Interviewer: The target is an H-type lectin domain-containing protein from Rhodobacterales: MLRFTSNEIGVCQGELGLVADFDTQGPMWTDEGEREIRSLVKFSERFLMPPAVHLNPSMWDLDSSRNLRGNLRAENVTASGFDAVFQTWGDTRVARMRVAWMAIGVLPDEQDFTL

The starting antibody Fv, numbered sequentially along each chain, is: VH: EVQLVQSGAEVKKPGSSVKVSCKASGGDFSNYAISWVRQAPGQGLEWMGVIIPKNGKTNYAQKFQGRVTITADESTSTAYMELSSLRSEDTAVYYCARPLNKYFPYDLFYWGQGTLVTVSS VL: NFMLTQPHSVSESPGKTVTISCTRSSGSIGDHSYQWYQQRPGSAPTTVIYEYNDRASGVPDRFSGSIDSSSNSASLTISGLKTEDEADYYCQSSDLGLRVLVFGGGTKLTVL

Here is the predicted structure of the unmutated complex.
């Protein structure tokens, strides 16, 4: 449970094209078995401490003649960013995926910083 | 561009004190912490303490508590570090350093050129 | 307080890649920032990486920073090594709750 008190709360959000393997003929589209793609997301401002992060596909394009499977998560969440990580396996083929994300956390106080 | 320019080298005798200056330019002096870091010959970096010039608050590393005094003069944009009761093991290069982001005073980014202090009999 | 542990030295040939580790003794690696400084003989330290993975202005993109939660470490990676990269490298972190600033012991990089 994140508990917010008197500090300013920031919301940072965005989207990224995490999978573009159809256009590049990359492994998410052309290969089988366990596969991972990872992209660094940087926040527009640094939070005081690591924020809560949520992410989800906002667009997905998979070969429907195969099994549809994937694991999407944030890893290495810090006050400055996180890794957006997508994994698939087996016979799944992913042509494209755009991911939307949102981070919610505490911002530094403009007038009160402590040594 | 932020610059930190330090005073020149000093030779001191054991038991005396030294006061090193660090003049900042190209930024907002009062709102950014200034840390002091030393490096003995052939050794690593060692944090000594920090000041916020705007309010004069300090935090000293335990090793130097009681021997180090860090001050700042907002009118001249200059920070000072004074180390008392000098010993030969205090021979080192002394650096001032400043963070990039004022809200994270311990995340050092800009460095002064260093001041060699030699303590010898 | 906590410690940051770096290898004492690393070496590698020009054109190759080296990784310098910085292991935090307590507290989660992702809860704190990490800076990397380059220091050539006789010179002041200069910042190459701040906030884990941001490059300072003028630093080539062959320098990169990362963290790894499983090993509780930060890393500096230098690809396409050049002889001018030969220097001492220090990691730095802090703990705002403990009000302390800590340097790693430093790593001497030799480019053979």
């Amino acid at each position: 449970m994140l508990r917010f008190t008197s500090n300013e709360i920031g919301v940072c959000q965005g989207e990224l094209g995490l999978v573009a393997d159809f256009d590049t003929q990359g492994p998410m589209w052309t290969d089988e078995g366990e596969r991972e793609i990872r992209s660094l997301v940087k926040f527009s401002e640094r939070f005081l401490m690591p924020p809560a992060v949520h992410l989800n596909p906002s667009m997905w394009d998979l070969d429907s003649s195969r099994n549809l499977r994937g694991n999407l998560r944030a890893e290495n969440v810090t006050a400055s960013g996180f890794d957006a990580v997508f994994q698939t396996w087996g016979d799944t083929r992913v042509a494209r995926m755009r991911v939307a994300w949102m981070a919610i956390g505490v911002l530094p106080d403009e007038q009160d910083f402590t040594l | 561009e932020v610059q930190l320019v330090q005073s020149g080298a000093e030779v001191k005798k054991p038991g005396s004190s030294v006061k090193v200056s660090c003049k900042a330019s190209g930024g907002d002096f009062s709102n950014y912490a200034i840390s002091w870091v030393r490096q003995a010959p052939g050794q690593g970096l060692e944090w000594m303490g920090v000041i916020i010039p705007k309010n004069g608050k300090t935090n000293y590393a335990q090793k130097f508590q009681g021997r180090v005094t860090i001050t700042a003069d907002e009118s001249t944009s200059t920070a000072y570090m004074e180390l008392s009761s000098l010993r030969s093991e205090d021979t080192a290069v002394y650096y001032c350093a400043r963070p990039l982001n004022k809200y994270f005073p311990y995340d050092l980014f800009y460095w002064g050129q260093g001041t060699l202090v030699t303590v010898s009999s | 307080n906590f410690m940051l542990t770096q290898p004492h030295s690393v070496s590698e040939s020009p054109g190759k890649t080296v990784t310098i580790s910085c292991t935090r003794s307590s507290g989660s690696i992702g809860d704190h920032s990490y800076q990397w400084y380059q220091q050539r003989p006789g010179s002041a330290p200069t910042t190459v990486i701040y906030e884990y993975n941001d490059r300072a202005s003028g630093v080539p993109d062959r320098f990169s920073g990362s963290i790894d939660s499983s090993s509780n470490s930060a890393s500096l990676t230098i690809s396409g090594l050049k002889t001018e990269d030969e220097a001492d490298y220090y990691c730095q972190s802090s703990d705002l709750g403990l009000r302390v600033l800590v340097f790693g012991g430093g790593t001497k990089l030799t480019v053979l």

Designer: Every structure and binding effect here comes from computation, not measurement.

Interviewer: The first step is VL G30L, at a CDR-L1 glycine that only grazes target P50, V77 and T78. Explain what it does to binding.

Designer: It is predicted to enhance binding, giving a new working design. The leucine rests against target N76, while VL I67 loses its contact there. A side chain probably fills space that glycine leaves empty.

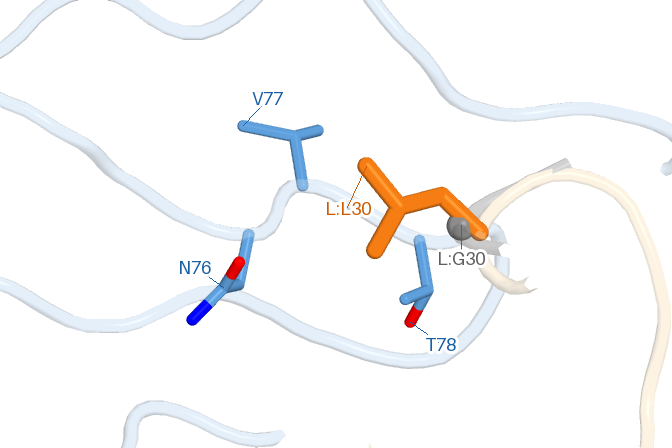
VL G30L, with the old residue in gray, the new in orange, and target N76, V77 and T78 in blue. Only one of the repeated predictions is pictured each time, with dashes for its possible hydrogen bonds; the text counts only contacts that most of the models share.

Interviewer: Does VL L30M, replacing that leucine against target N76, leave binding unchanged?

Designer: No, predicted binding goes down, so leucine stays. Methionine still meets N76, but VH Y103 loses contact with target D109. The more flexible chain may fit less snugly.

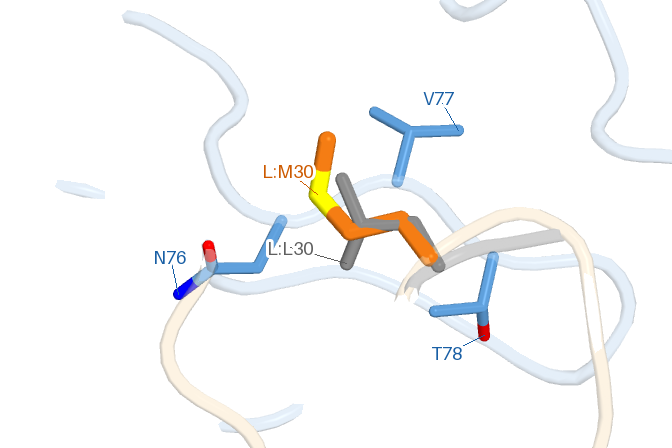
VL L30M beside target N76, V77 and T78.

Interviewer: In CDR-H3, VH Y103 lies against target P108 and D109. How should Y103I rank against the working design?

Designer: Below it, in the predictions. Isoleucine keeps both contacts, and both it and VH K102 pack against target E110. Even so, a small branched group may be a poor substitute for the broad ring.

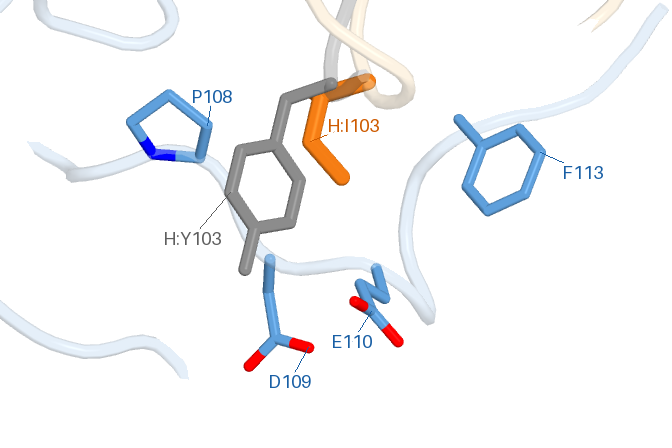
VH Y103I with target P108, D109, E110 and F113.

Interviewer: VH N59, in CDR-H2, just brushes target L115. What happens to binding with N59V?

Designer: It likely stays put, and the change is not kept. Valine packs against L115, and VH Y103 reaches target F113, but the added contacts bring no clear predicted benefit.

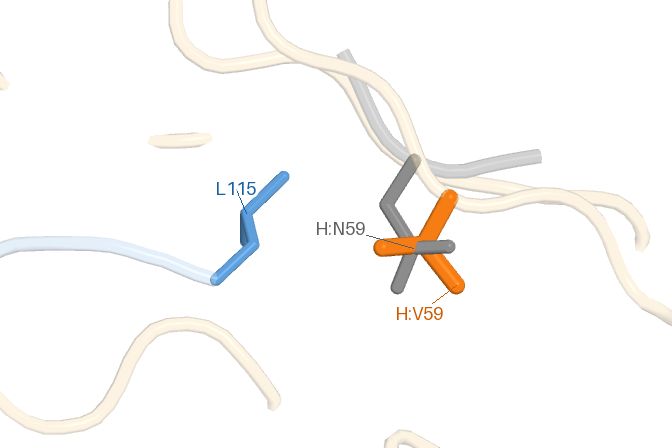
VH N59V near target L115.

Interviewer: VL D31, in CDR-L1, hardly reaches target P50. Explain the effect of D31F.

Designer: It leaves modelled binding about the same, so aspartate remains. The ring does settle against P50, a common pairing for proline, but that contact seems to add little.

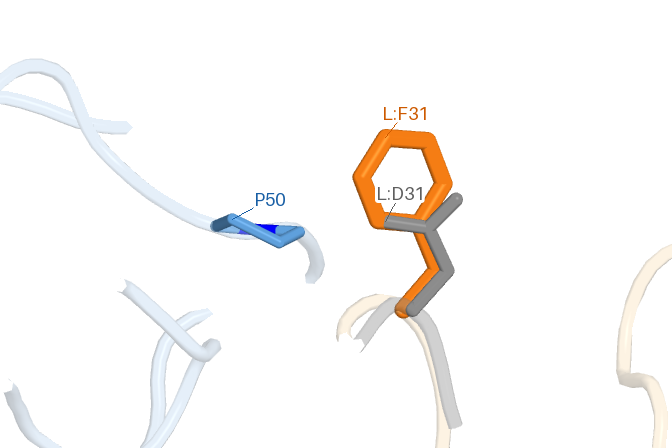
VL D31F near target P50.

Interviewer: VH D107, in CDR-H3, forms a salt bridge with target R46. Is binding unchanged by D107Y?

Designer: No, predicted binding falls sharply. Tyrosine lies against R46 and hydrogen-bonds to it, but a neutral side chain apparently cannot replace the charge pairing.

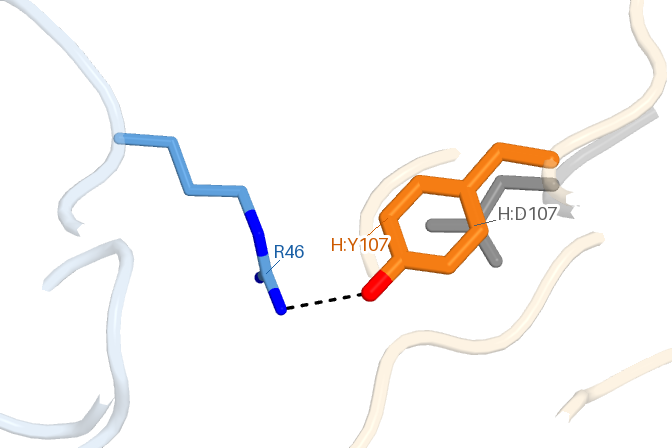
VH D107Y with target R46.

Interviewer: In the same loop, VH P105 sits against target L115. Where does P105W rank?

Designer: Far below the working design in predicted binding. Tryptophan touches target T114 and L115, it and VH Y103 hydrogen-bond to T114, and VH Y106 bonds to target R46. However, VH F104 leaves target L48, and the salt bridge from VH D107 to R46 breaks. Swapping rigid proline for so much bulk probably reshapes the loop.

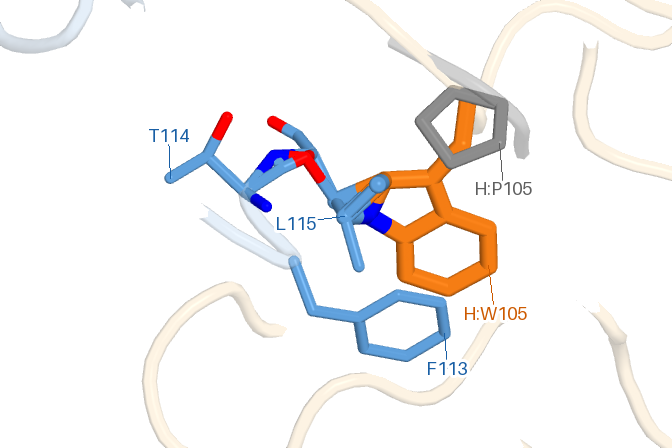
VH P105W alongside target F113, T114 and L115.

Interviewer: Its neighbor VH F104 nestles against target R46, L48 and P108. What happens with F104E?

Designer: Binding likely drops steeply. The complex cannot be modelled reliably, so there are no new contacts to describe. Presumably a charged group is ill suited to the nonpolar surface the ring covers.

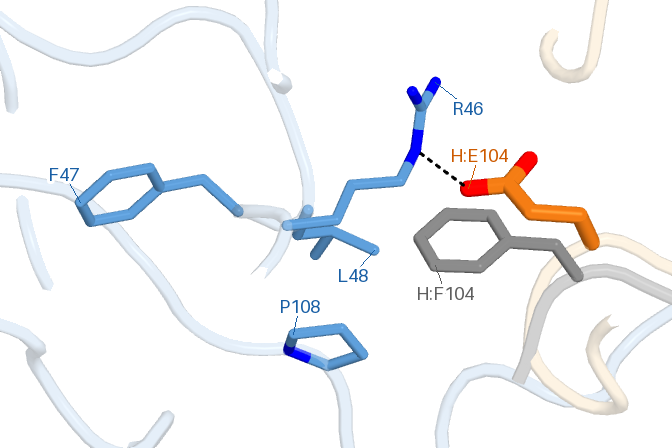
VH F104E with target R46, F47, L48 and P108.

Interviewer: VL L96, in CDR-L3, has no consistent contact with the target. Explain what L96R does.

Designer: It enhances predicted binding and joins the working design. Arginine hydrogen-bonds to the backbone of target D112. VH Y103 gains a hydrogen bond to target E110 and packing against D112 and F113, while VL N53 loses its bond to target K42. A long, positive side chain plausibly suits this acidic stretch of the target's C-terminal tail.

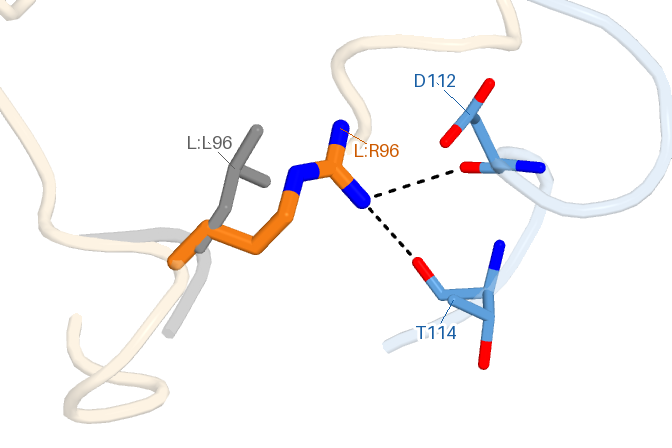
VL L96R near target D112 and T114.

Interviewer: VL Y34, in CDR-L1, also lacks a lasting target contact. Does Y34V leave binding as it is?

Designer: No, computed binding goes up, and the change is carried forward. Valine makes no stable contact either, but VL N53 regains its hydrogen bond to target K42, and VL I67 meets target N76 through packing and a backbone hydrogen bond. The effect looks indirect, perhaps because the smaller residue lets nearby loops settle.

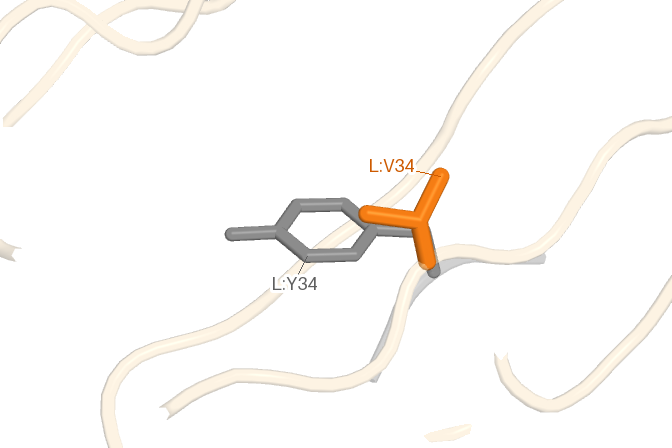
VL Y34V, with no target residue close enough to draw.

Interviewer: VL D54, in CDR-L2, makes a salt bridge with target K42. How does D54S rank?

Designer: About level with the working design in the predictions, and it is not adopted. Serine scarcely reaches K42, while VL N53 now bonds to that lysine through its backbone. This salt bridge appears dispensable.

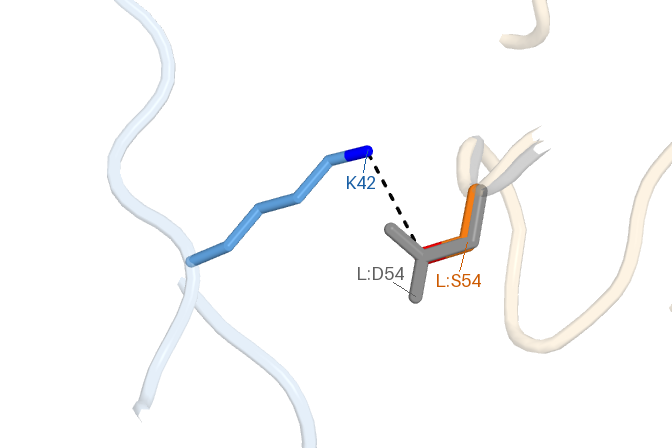
VL D54S beside target K42.

Interviewer: In the current working design, VH F104 still lies against target R46, L48 and P108. What happens with F104E in this setting?

Designer: Binding likely goes down a long way again. Glutamate keeps only the R46 contact, VH D107 loses its salt bridge to R46, and VL E51 loses its hydrogen bond to target S80. Besides giving up nonpolar packing, the extra acid may disturb the charge pairs around R46.

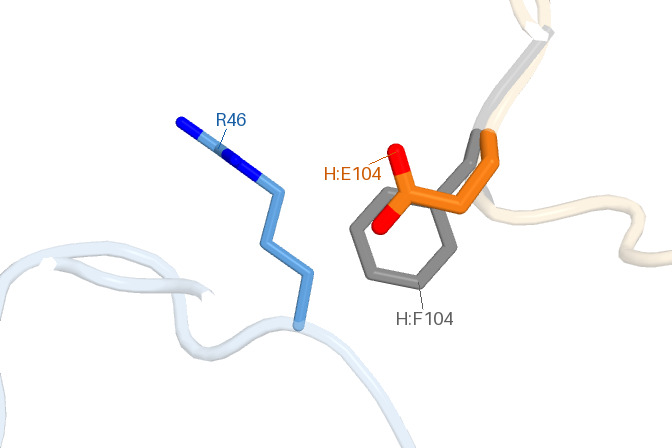
VH F104E with target R46, the old binder laid onto the new pose.

Interviewer: VH Y106, in CDR-H3, leans on target L115. Explain how Y106W affects binding.

Designer: It is expected to impair binding. Tryptophan still touches L115, but VH K54 and VH Y103 both lose target F113, and Y103 also loses target D112. The larger ring may nudge the tail away from them.

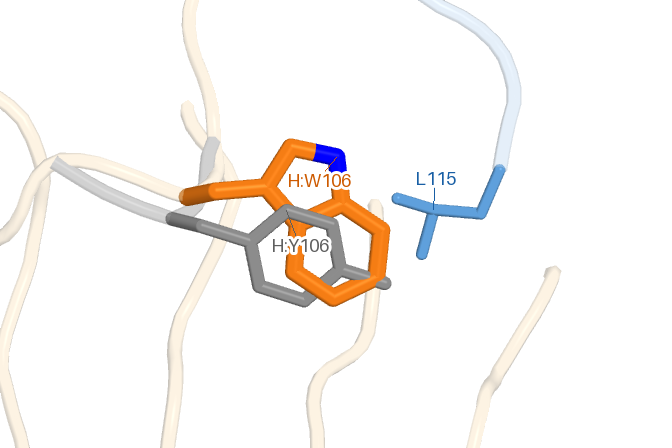
VH Y106W beside target L115.

Interviewer: VL S33, in CDR-L1, only skims target R46. Does S33R leave binding unchanged?

Designer: No, modelled binding goes down. Arginine merely brushes target L48 and S80. VL D54 gains a salt bridge to R46, and VL R96 a bond to the backbone of target T114. But VH D107 parts from R46, VH F104 from L48, and VL R99 loses its bond to the backbone of target L115. A bulky positive group near R46 probably disrupts that cluster.

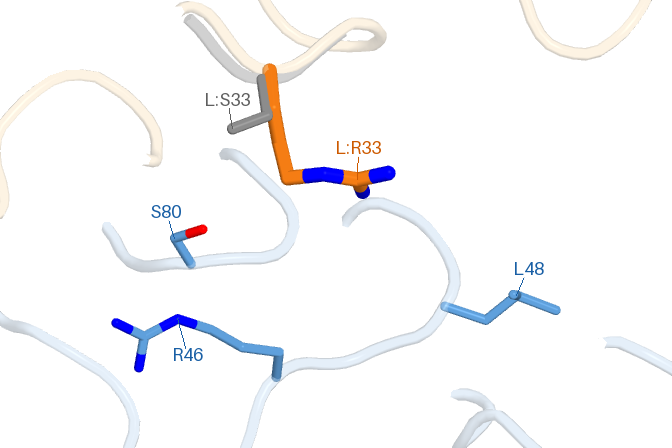
VL S33R with target R46, L48 and S80.

Interviewer: VL L30 now rests against target N76 and T78. How should L30F rank?

Designer: Below the working design, by prediction. Phenylalanine touches both residues, but framework residues VL I67 and VL S69 lose their hydrogen bonds to N76. Taken with glycine and methionine, this suggests that leucine's size and shape matter here.

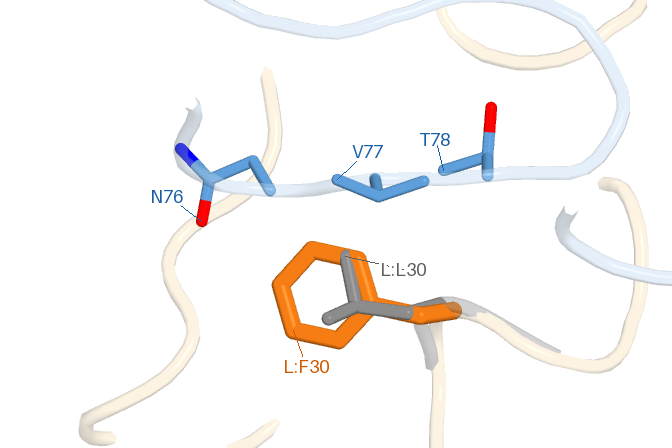
VL L30F beside target N76, V77 and T78.

Interviewer: VH Y103 now contacts target P108, D109, D112 and F113 and hydrogen-bonds to E110. What happens with Y103E?

Designer: Binding likely goes down. Glutamate retains only P108, and VH K54 loses target F113. Like isoleucine, it lacks the ring, and the acidic tail may also repel it.

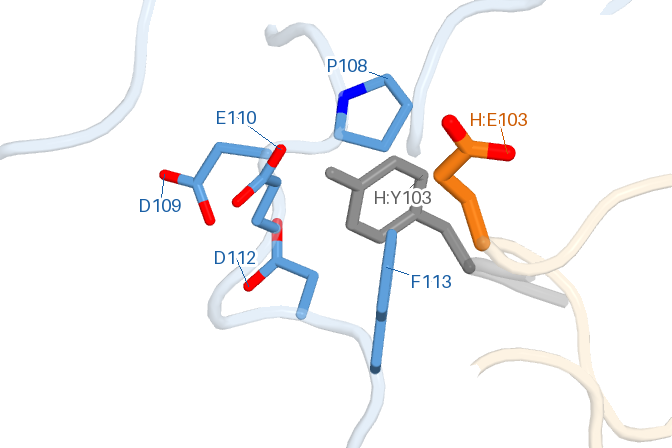
VH Y103E with target P108, D109, E110, D112 and F113.

Interviewer: Which design ranks highest overall?

Designer: The one carrying VL G30L, L96R and Y34V. It is predicted to bind far better than the start, with a confidently modelled interface. Its sequence is: VH: EVQLVQSGAEVKKPGSSVKVSCKASGGDFSNYAISWVRQAPGQGLEWMGVIIPKNGKTNYAQKFQGRVTITADESTSTAYMELSSLRSEDTAVYYCARPLNKYFPYDLFYWGQGTLVTVSS VL: NFMLTQPHSVSESPGKTVTISCTRSSGSILDHSVQWYQQRPGSAPTTVIYEYNDRASGVPDRFSGSIDSSSNSASLTISGLKTEDEADYYCQSSDRGLRVLVFGGGTKLTVL

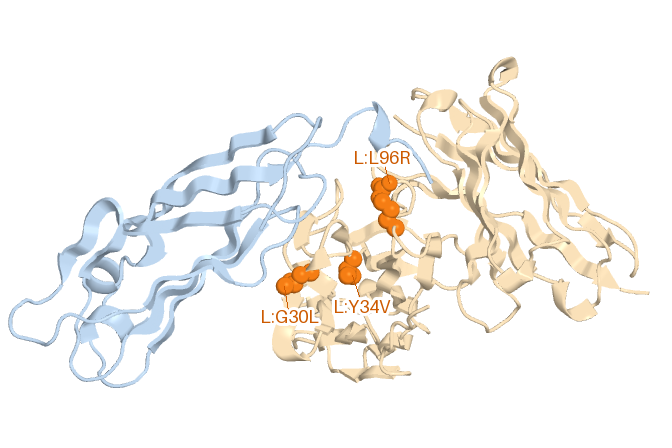
The whole final complex, with the target in pale blue, the binder in pale orange, and side chains that differ from the start as orange spheres.

Interviewer: What does this target want from a binder?

Designer: The predictions favor a CDR-H3 that holds both the R46 region and the tail of the target. That means an acid at VH 107 for R46, a nonpolar ring at VH 104 for L48 and P108, tyrosine at VH 103 along the tail, and proline and tyrosine at VH 105 and 106 against L115.

In VL, they favor leucine at 30 against target N76 and T78, arginine at 96 reaching the backbone of target D112, and the smaller valine over tyrosine at 34. VH 59, VL 31 and VL 54 each tolerate the one replacement tried.

They argue against glutamate at VH 103 or 104, tryptophan at VH 105 or 106, and arginine at VL 33. Above all, they favor preserving the salt bridge from VH D107 to target R46, since every variant modelled without it ranks lower, whatever contacts it gains.